Replacements in a minibinder against fructose-6-phosphate aldolase 1

The target was fructose-6-phosphate aldolase 1 from Lachnospiraceae, or possibly one domain of it. Its site comprised R114, E115, N133, R134, Q136, N137, L138 and V145 in helices, and Y112, T113, S139, I140, S166, F167 and K168 in loops.

Target sequence: MEIFLDTADAEEIRRCKEIYPLAGITTNPSILAKEKRRFSEQMELVKDAASGLPLHVQVTGETAQALLAEAEAIAEAFGKNTYIKIPVNREGIKAIKELKRKGFVITATAIYTREQAFLAGMAGADYAAVYYNRMQNLSIDSRQVTADIVSLYRMHGMETRVLAASFKNCGQVLEAVLAGAQSVTLPAAVLDSMVDNALIDKAVSDFKEDWTKINGEKRIDEVLTQY

Starting binder, 84 residues: MSKMEQIVDGLNTYDDEAVESARQSLREMIEDAANGDVGDTLQSESDLRDGAGILNILLGNNADDQETAQRAYDYVKERLRARQ

Modelled complex:
């Protein structure tokens, strides 16, 4: 089970890496565009902030040849262990097959359907990134579709792992995990919402108040070492 | 911005009101197309291609009301062929 942070914001990466048990960082062109820097400049900041965590970087070419050229450039700049994110369409499937033969690690992405996931698995992708909320916006049962893809891969001995993506809230994240997704990628705000709650803060504050009434401002270790 | 473009944009947000509005318009488009009517949503070739794409996703995922979605898809594909 792996948790990825979906961001191109270097400050978010550093903060979330300190707090949460992240397995890596995923990006895409839209997330990168929000940072308003050119690709190479922003990705250098991302790589530095990630400090050794694996990166997933999406290619933008319209032909298999262009996708291959971009993947080679990414590997040169960031290492061949950088996951190449490739949209599952006709040219993308050609590129996945060829890059896997060359030993690249691949995240198949832009997956709205079970048949896209099937083809991505047959092409040898390491991850299949399903668009959970986007499917749900179409009134598709995203939980069931995710479960079907997980079952498809397991039943037929495919090594491809489902990386559920496109989350609006932490409820969707847990639905995908309970459906059997081996990994999830989510924005920092969604990740924070799993633990940020005023009722939790109130309970903690009340415990501290009760402790202070008896022991003052001393910590347990201070009380114990004084004794 | 065309009605189909508004549907696509609304379906790609996290805004609950925009999503629900887009869903309602999508249901109307599907019902109209299943009855052989392009309505005001499937006016251009670009609208027809986007509509076909959404319908294909619904059919691929065994979305509810498969029969209506299939009729709508077949109609939209026929309209696309007629423009070539």
């Amino acid at each position: 089970m792996e948790i990825f942070l979906d961001t191109a914001d270097a400050e978010e990466i550093r903060r979330c890496k300190e707090i949460y048990p992240l397995a890596g960082i995923t990006t895409n062109p839209s997330i990168l565009a929000k940072e308003k820097r050119r690709f190479s400049e922003q990705m250098e900041l991302v790589k530095d902030a990630a400090s050794g965590l694996p990166l997933h970087v999406q290619v933008t070419g319209e032909t298999a040849q262009a996708l291959l050229a971009e993947a080679e450039a990414i590997a040169e700049a960031f290492g061949k262990n950088t996951y190449i994110k490739i949209p599952v369409n006709r040219e993308g499937i050609k590129a996945i097959k060829e890059l896997k033969r060359k030993g690249f690690v691949i995240t198949a992405t832009a997956i709205y359907t079970r048949e896209q996931a099937f083809l991505a698995g047959m092409a040898g992708a390491d991850y299949a990134a399903v668009y959970y909320n986007r499917m749900q916006n179409l009134s598709i049962d995203s939980r069931q579709v995710t479960a079907d893809i997980v079952s498809l891969y397991r039943m037929h001995g495919m090594e491809t792992r489902v990386l559920a993506a496109s989350f609006k809230n932490c409820g969707q994240v847990l639905e995908a995990v309970l459906a059997g997704a081996q990994s999830v990628t989510l924005p920092a705000a969604v990740l924070d919402s799993m633990v940020d709650n005023a009722l939790i803060d109130k309970a903690v504050s009340d415990f501290k108040e009760d402790w202070t009434k008896i022991n003052g401002e001393k910590r347990i270790d201070e009380v114990l070492t004084q004794y | 911005m065309s009605k189909m473009e508004q549907i696509v944009d609304g379906l790609n947000t996290y805004d609950d009101e925009a999503v629900e509005s887009a869903r309602q318009s999508l249901r109307e488009m599907i019902e109209d197309a299943a009855n052989g009517d392009v309505g005001d949503t499937l006016q251009s070739e670009s609208d027809l291609r986007d509509g076909a794409g959404i319908l294909n996703i619904l059919l691929g995922n065994n979305a509810d009301d498969q029969e209506t979605a299939q009729r709508a898809y077949d109609y939209v594909k026929e309209r696309l062929r007629a423009r070539q």

All structures and effects on binding were computed, and none was measured. Each variant was made from the running best, initially the starting binder, and compared with it. Every replacement was in the binder.

(1) Y14->I was predicted to be neutral for binding. In a binder loop, Y14 had rested against target N133, F167 and K168, whereas isoleucine made no stable contact. A few contacts elsewhere lapsed, while binder N12 gained a hydrogen bond and packing with target R134. The ring thus appeared dispensable here, perhaps because its loss was offset. The running best was retained.

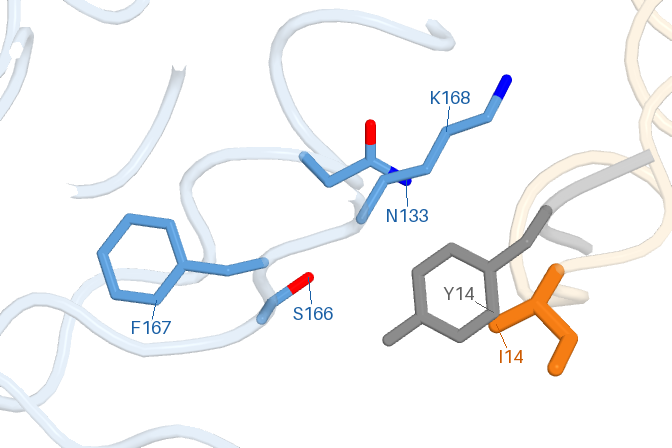
Y14->I beside target N133, S166, F167 and K168, with the old side chain gray, the new one orange and target residues blue, as in all close-ups. Throughout, dashed lines are the polar contacts of just the one model drawn; the description keeps to bonds found in a majority of the models.

(2) With I54->V and N61->I, both in helix 3, predicted binding deteriorated, and the pair was dropped. I54 had only grazed target L138, but N61 had hydrogen-bonded to the backbone of target Y112 and R114 and lain against T113, I140 and V145. An isoleucine side chain cannot form such bonds, a plausible cause. However, the variant could not be placed reliably on the target, and neither replacement was tested alone.

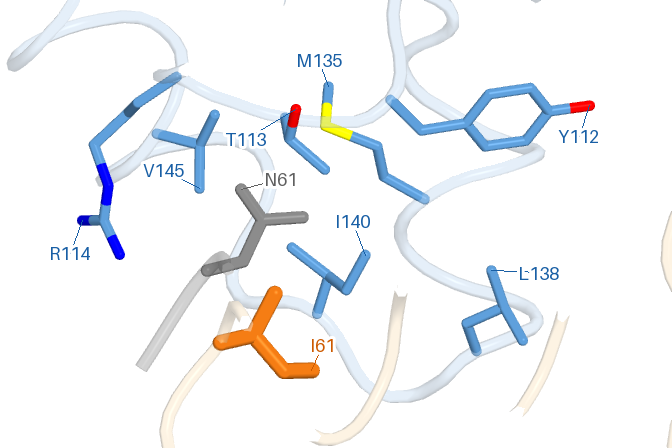
N61->I with target Y112, T113, R114, I140 and V145.

(3) The complex bearing R23->F and L26->I, both in helix 2, was predicted to be looser than that of the running best, which was kept. R23 had packed against target N137 and hydrogen-bonded to S139 and the backbone of Q136 and N137; L26 had merely brushed target L138. No dependable binding geometry emerged. Phenylalanine lacks arginine's hydrogen-bond donors and probably suited this polar patch poorly, although L26->I may have contributed.

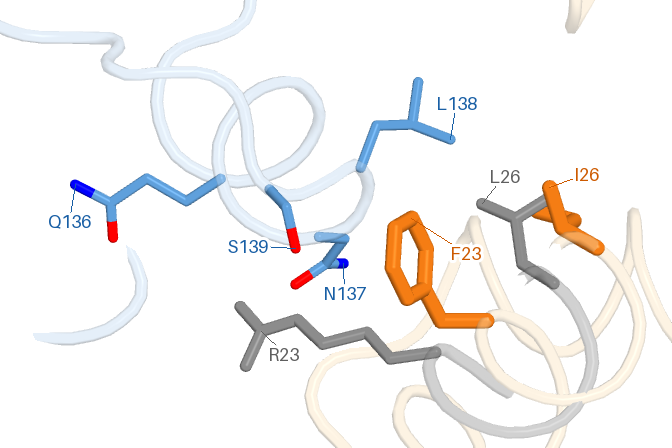
R23->F and L26->I with target Q136, N137, L138 and S139.

(4) L26->K with I54->F had a neutral predicted effect and was not adopted. Both original residues had been marginal to target L138. K26 now hydrogen-bonded to its backbone and to target S139, and F54 packed against it. Binder N12 and N61 gained hydrogen bonds to target Y112 and E115, respectively. In exchange, binder R23 lost its bond to target S139, I57 its packing on Y112, and L58 its packing on I140. Gains and losses may have cancelled.

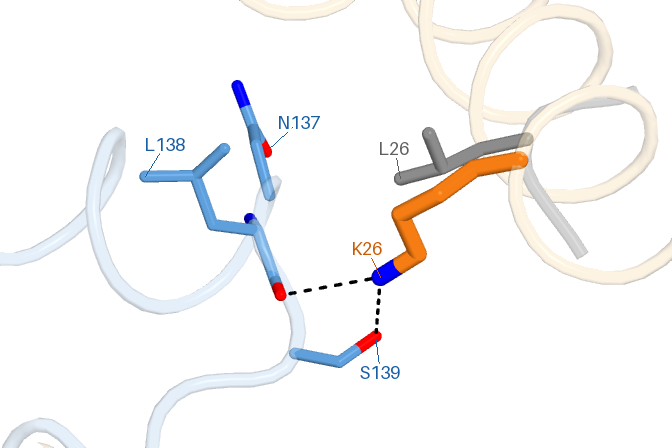
L26->K with target N137, L138 and S139.

(5) For Y14->K with R23->W, modelled binding declined, and the running best stood. The position of the binder was too uncertain to assign new contacts. The pair removed the ring lying against target F167 and K168 and the arginine bonded to target Q136, N137 and S139. Since variant 1 had tolerated loss of Y14, the rigid, largely nonpolar tryptophan was a reasonable suspect, but a lysine near target K168 could also have been repelled.

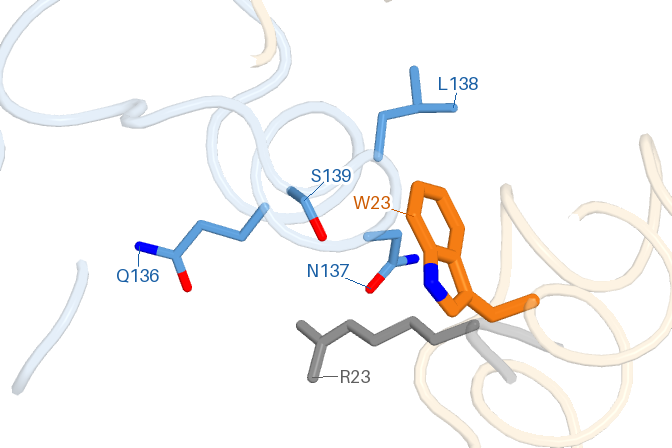
R23->W with target Q136, N137, L138 and S139.

(6) G60->L, in helix 3, was predicted to give a much tighter complex and became the running best. Glycine had offered only a backbone hydrogen bond to target R114. Leucine kept it and added packing against target T113 and E115. Binder N12 also settled against target R134, while binder N61 lost its bond to the R114 backbone. Leucine probably covered surface that glycine had left bare, and its greater helix propensity may have helped.

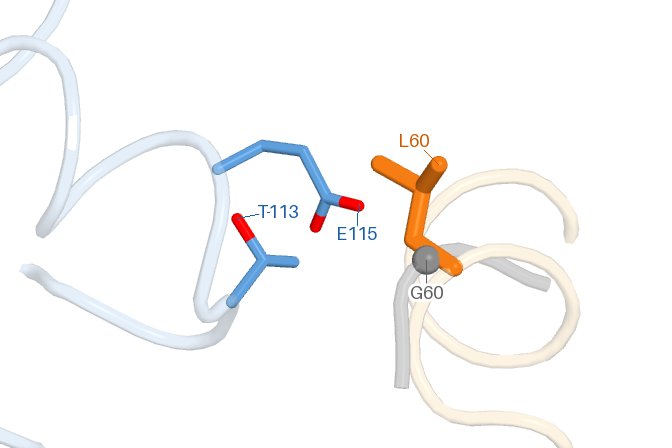
G60->L with target T113 and E115.

(7) L11->Y with R23->K was strongly unfavorable for predicted binding and was discarded. In helix 1, Y11 reproduced the contacts of leucine: a backbone hydrogen bond to target N137 and packing against N137 and L138. K23 still touched N137 but lost all of arginine's hydrogen bonds to target Q136, N137 and S139. This suggested that positive charge could not substitute for the broad guanidinium group, though a cost from tyrosine was not excluded.

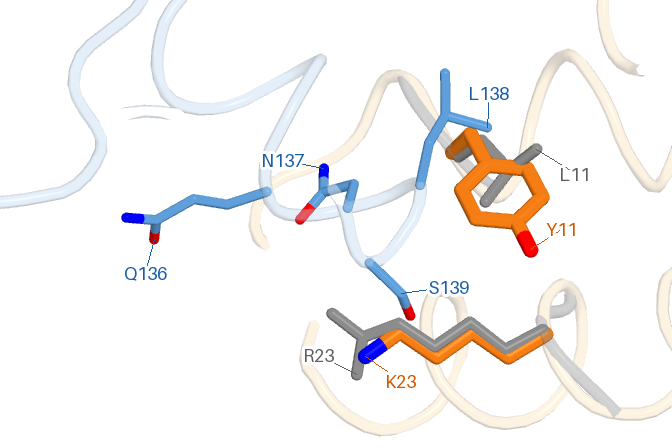
R23->K and L11->Y with target Q136, N137, L138 and S139.

(8) With N12->Y and I54->M, binding was predicted to weaken, and neither was kept. At the end of helix 1, tyrosine lay against target R134 as asparagine had, while M54 turned a glancing contact with target L138 into packing. No contact was lost, so the contacts did not explain the decline.

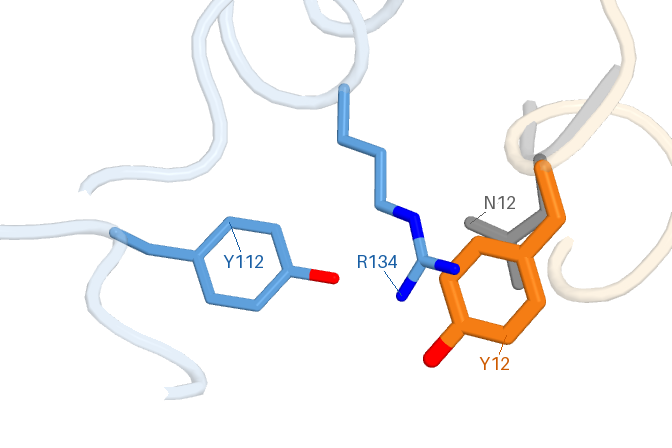
N12->Y with target Y112 and R134.

(9) The binder bearing D16->Y, in helix 2, was expected to form a looser complex than the running best, which remained in place. D16 had formed a salt bridge with target K168, and tyrosine found no lasting partner. As the sole replacement, it pointed to the value of a negative charge opposite that lysine.

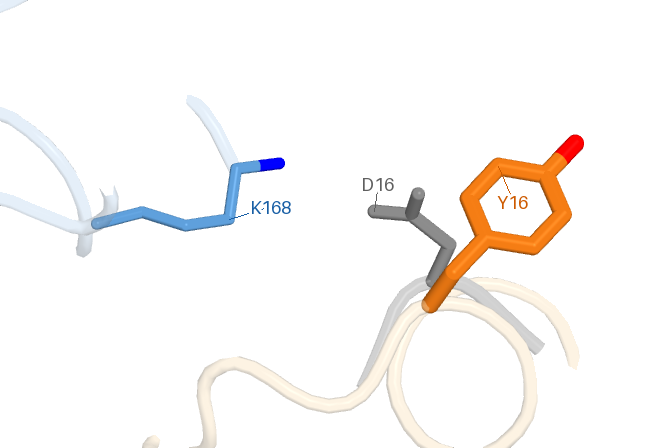
D16->Y with target K168.

(10) Y14->R with L58->V was highly unfavorable for predicted binding and was not carried forward. R14 hydrogen-bonded to the backbone of target F167 and stayed against K168, but lacked tyrosine's packing on N133 and F167. In helix 3, the shorter V58 lost leucine's contact with target I140, which binder A63 now touched. Charge repulsion from K168, lost hydrophobic contact or valine's poor fit to helices could each have contributed.

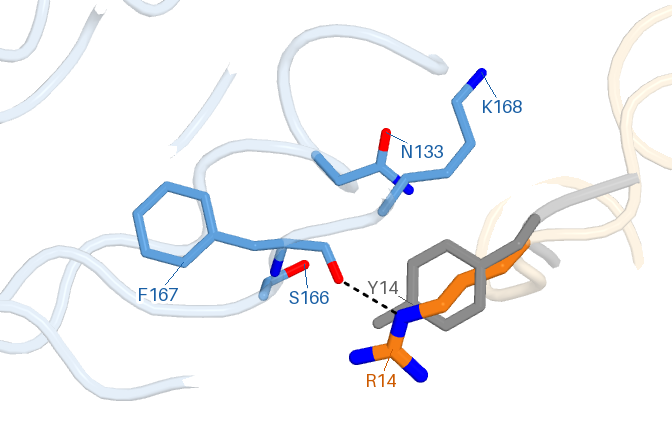
Y14->R with target N133, S166, F167 and K168.

(11) With D64->Y in a loop and Y75->F in helix 4, predicted binding improved, and this variant became the running best. Neither position made stable contact with the target before or after. Binder A63 gained packing against target I140, but that contact had also appeared in variant 10 and was not a sufficient explanation. An indirect effect on the binder's conformation was possible, and neither replacement could be credited separately.

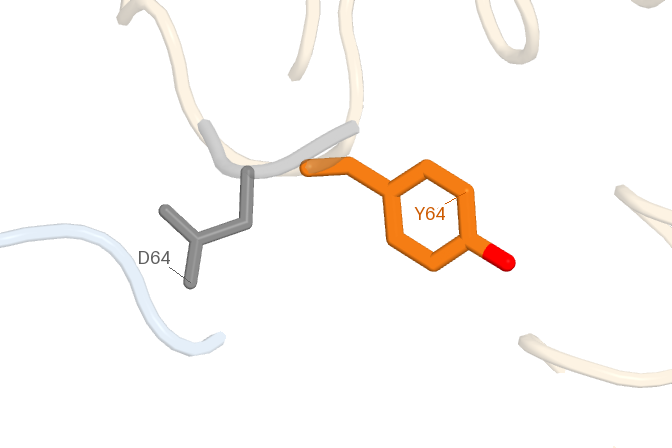
D64->Y, with no target residue close enough to be drawn.

(12) The complex with N12->Y and L58->F was modelled as far looser, and the pair was set aside. Y12 again preserved packing on target R134. L58 by now only skimmed target L138, and F58 packed against it. However, binder L60 lost its backbone bond to target R114, and binder A63 left target I140. The larger ring may have shifted the end of helix 3, although N12->Y had also been part of the decline in variant 8.

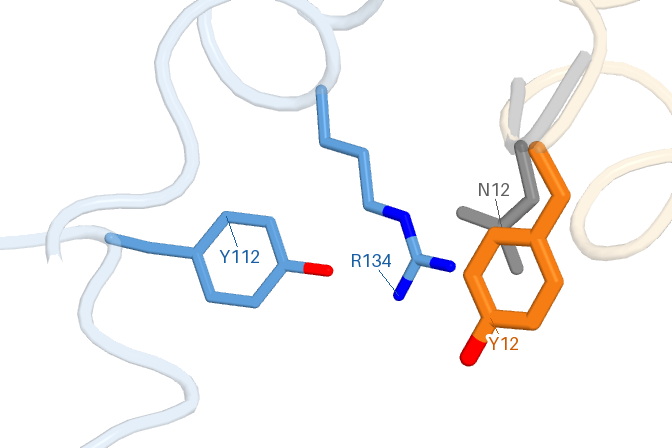
N12->Y with target Y112 and R134.

(13) I57->M, in helix 3, was predicted to be very unfavorable for binding, so isoleucine was retained. It had packed against target Y112 and T113, whereas methionine reached only Y112. The large effect of this single replacement suggested that the position needed a compact, branched shape as well as hydrophobicity.

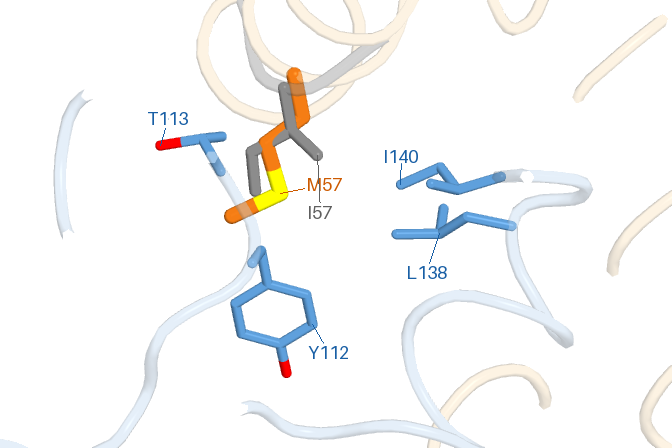
I57->M with target Y112, T113, L138 and I140.

(14) For N62->K, in the loop after helix 3, computed binding was essentially unchanged, and the running best stayed. Asparagine had scarcely reached target R114, and lysine made no persistent contact. A hydrogen bond to R114 from binder N61 replaced that from the L60 backbone, and binder L58 packed on target L138. Position 62 appeared peripheral.

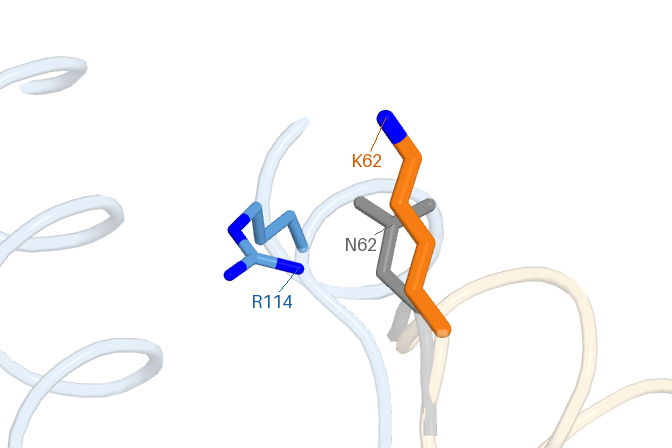
N62->K with target R114.

(15) Y14->D with L60->A was predicted to loosen the complex greatly and was not adopted. D14 hydrogen-bonded to target N133 and touched K168, but lost tyrosine's packing on N133 and F167. A60 kept the backbone bond to target R114 and contact with T113, but no longer reached E115. Binder L11 also lost packing on target N137. The result was consistent with a need for bulk at position 60, although the aspartate's share was unknown.

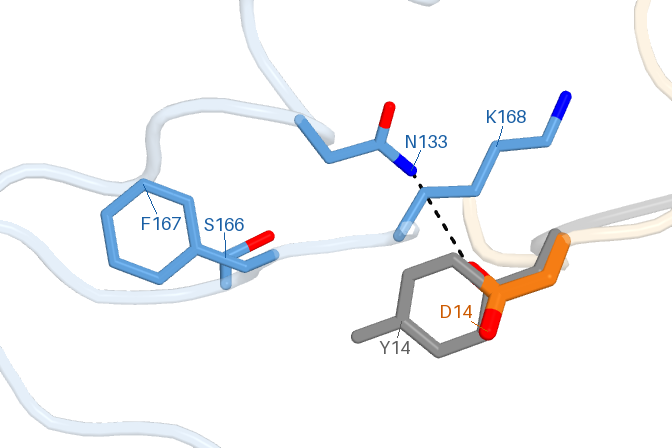
Y14->D with target N133, S166, F167 and K168.

(16) Y14->D with L60->H was unfavorable for predicted binding, leaving the running best unchanged. D14 behaved as in variant 15, and binder L11 again lost packing on target N137. H60 reached both target T113 and E115, as leucine had, but the backbone bond to R114 disappeared, as did binder I57's contact with T113. The decline was smaller than with alanine in the same background, suggesting that a side chain long enough to reach E115 was useful.

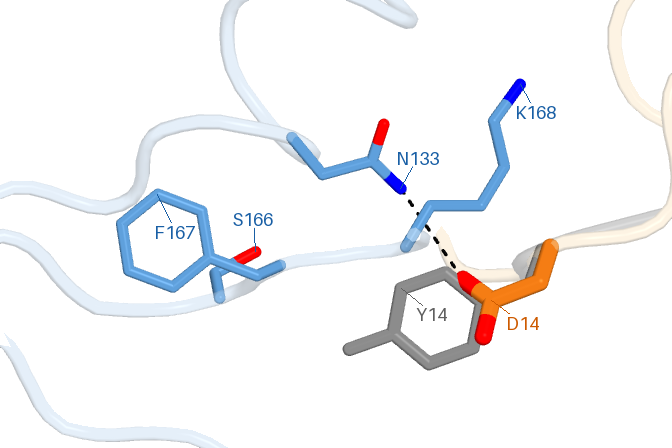
Y14->D with target N133, S166, F167 and K168.

The overall best design was variant 11, which carried G60->L, D64->Y and Y75->F. It was predicted to bind far better than the starting binder, with a confidently modelled interface.

Final binder: MSKMEQIVDGLNTYDDEAVESARQSLREMIEDAANGDVGDTLQSESDLRDGAGILNILLLNNAYDQETAQRAYDFVKERLRARQ

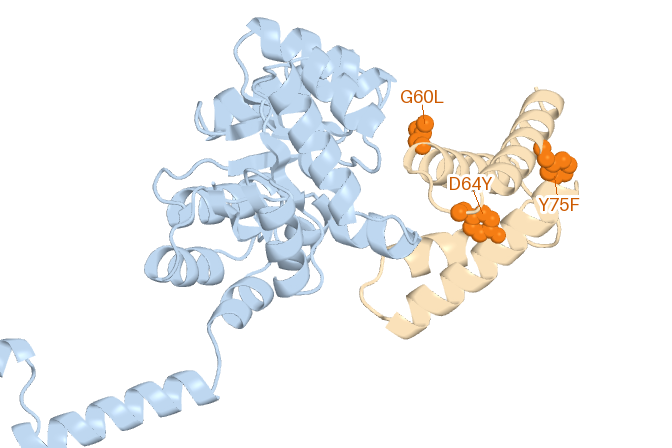
The whole final complex, with the target pale blue, the binder pale orange and side chains that differ from the start as orange spheres.

The predictions favored branched hydrophobic side chains on helix 3: binder I57 against target Y112 and T113, and L60 against target T113 and E115. They also favored an acidic D16 opposite target K168. Evidence from paired replacements supported keeping R23, which hydrogen-bonded to target Q136, N137 and S139, and N61, which bonded to the target Y112 backbone. Binder L11, T13 and V19 surrounded target N137, and Y14 lay against target F167, although isoleucine was tolerated there. Y64 and F75 were favored together, without direct contact.

The predictions disfavored methionine at binder position 57, glycine at 60 and tyrosine at 16. Less certainly, because these came in pairs, they argued against aromatic residues or lysine at 23, charged residues at 14, tyrosine at 12, valine or phenylalanine at 58, alanine or histidine at 60, and isoleucine at 61. Extra packing on target L138 never accompanied a predicted gain.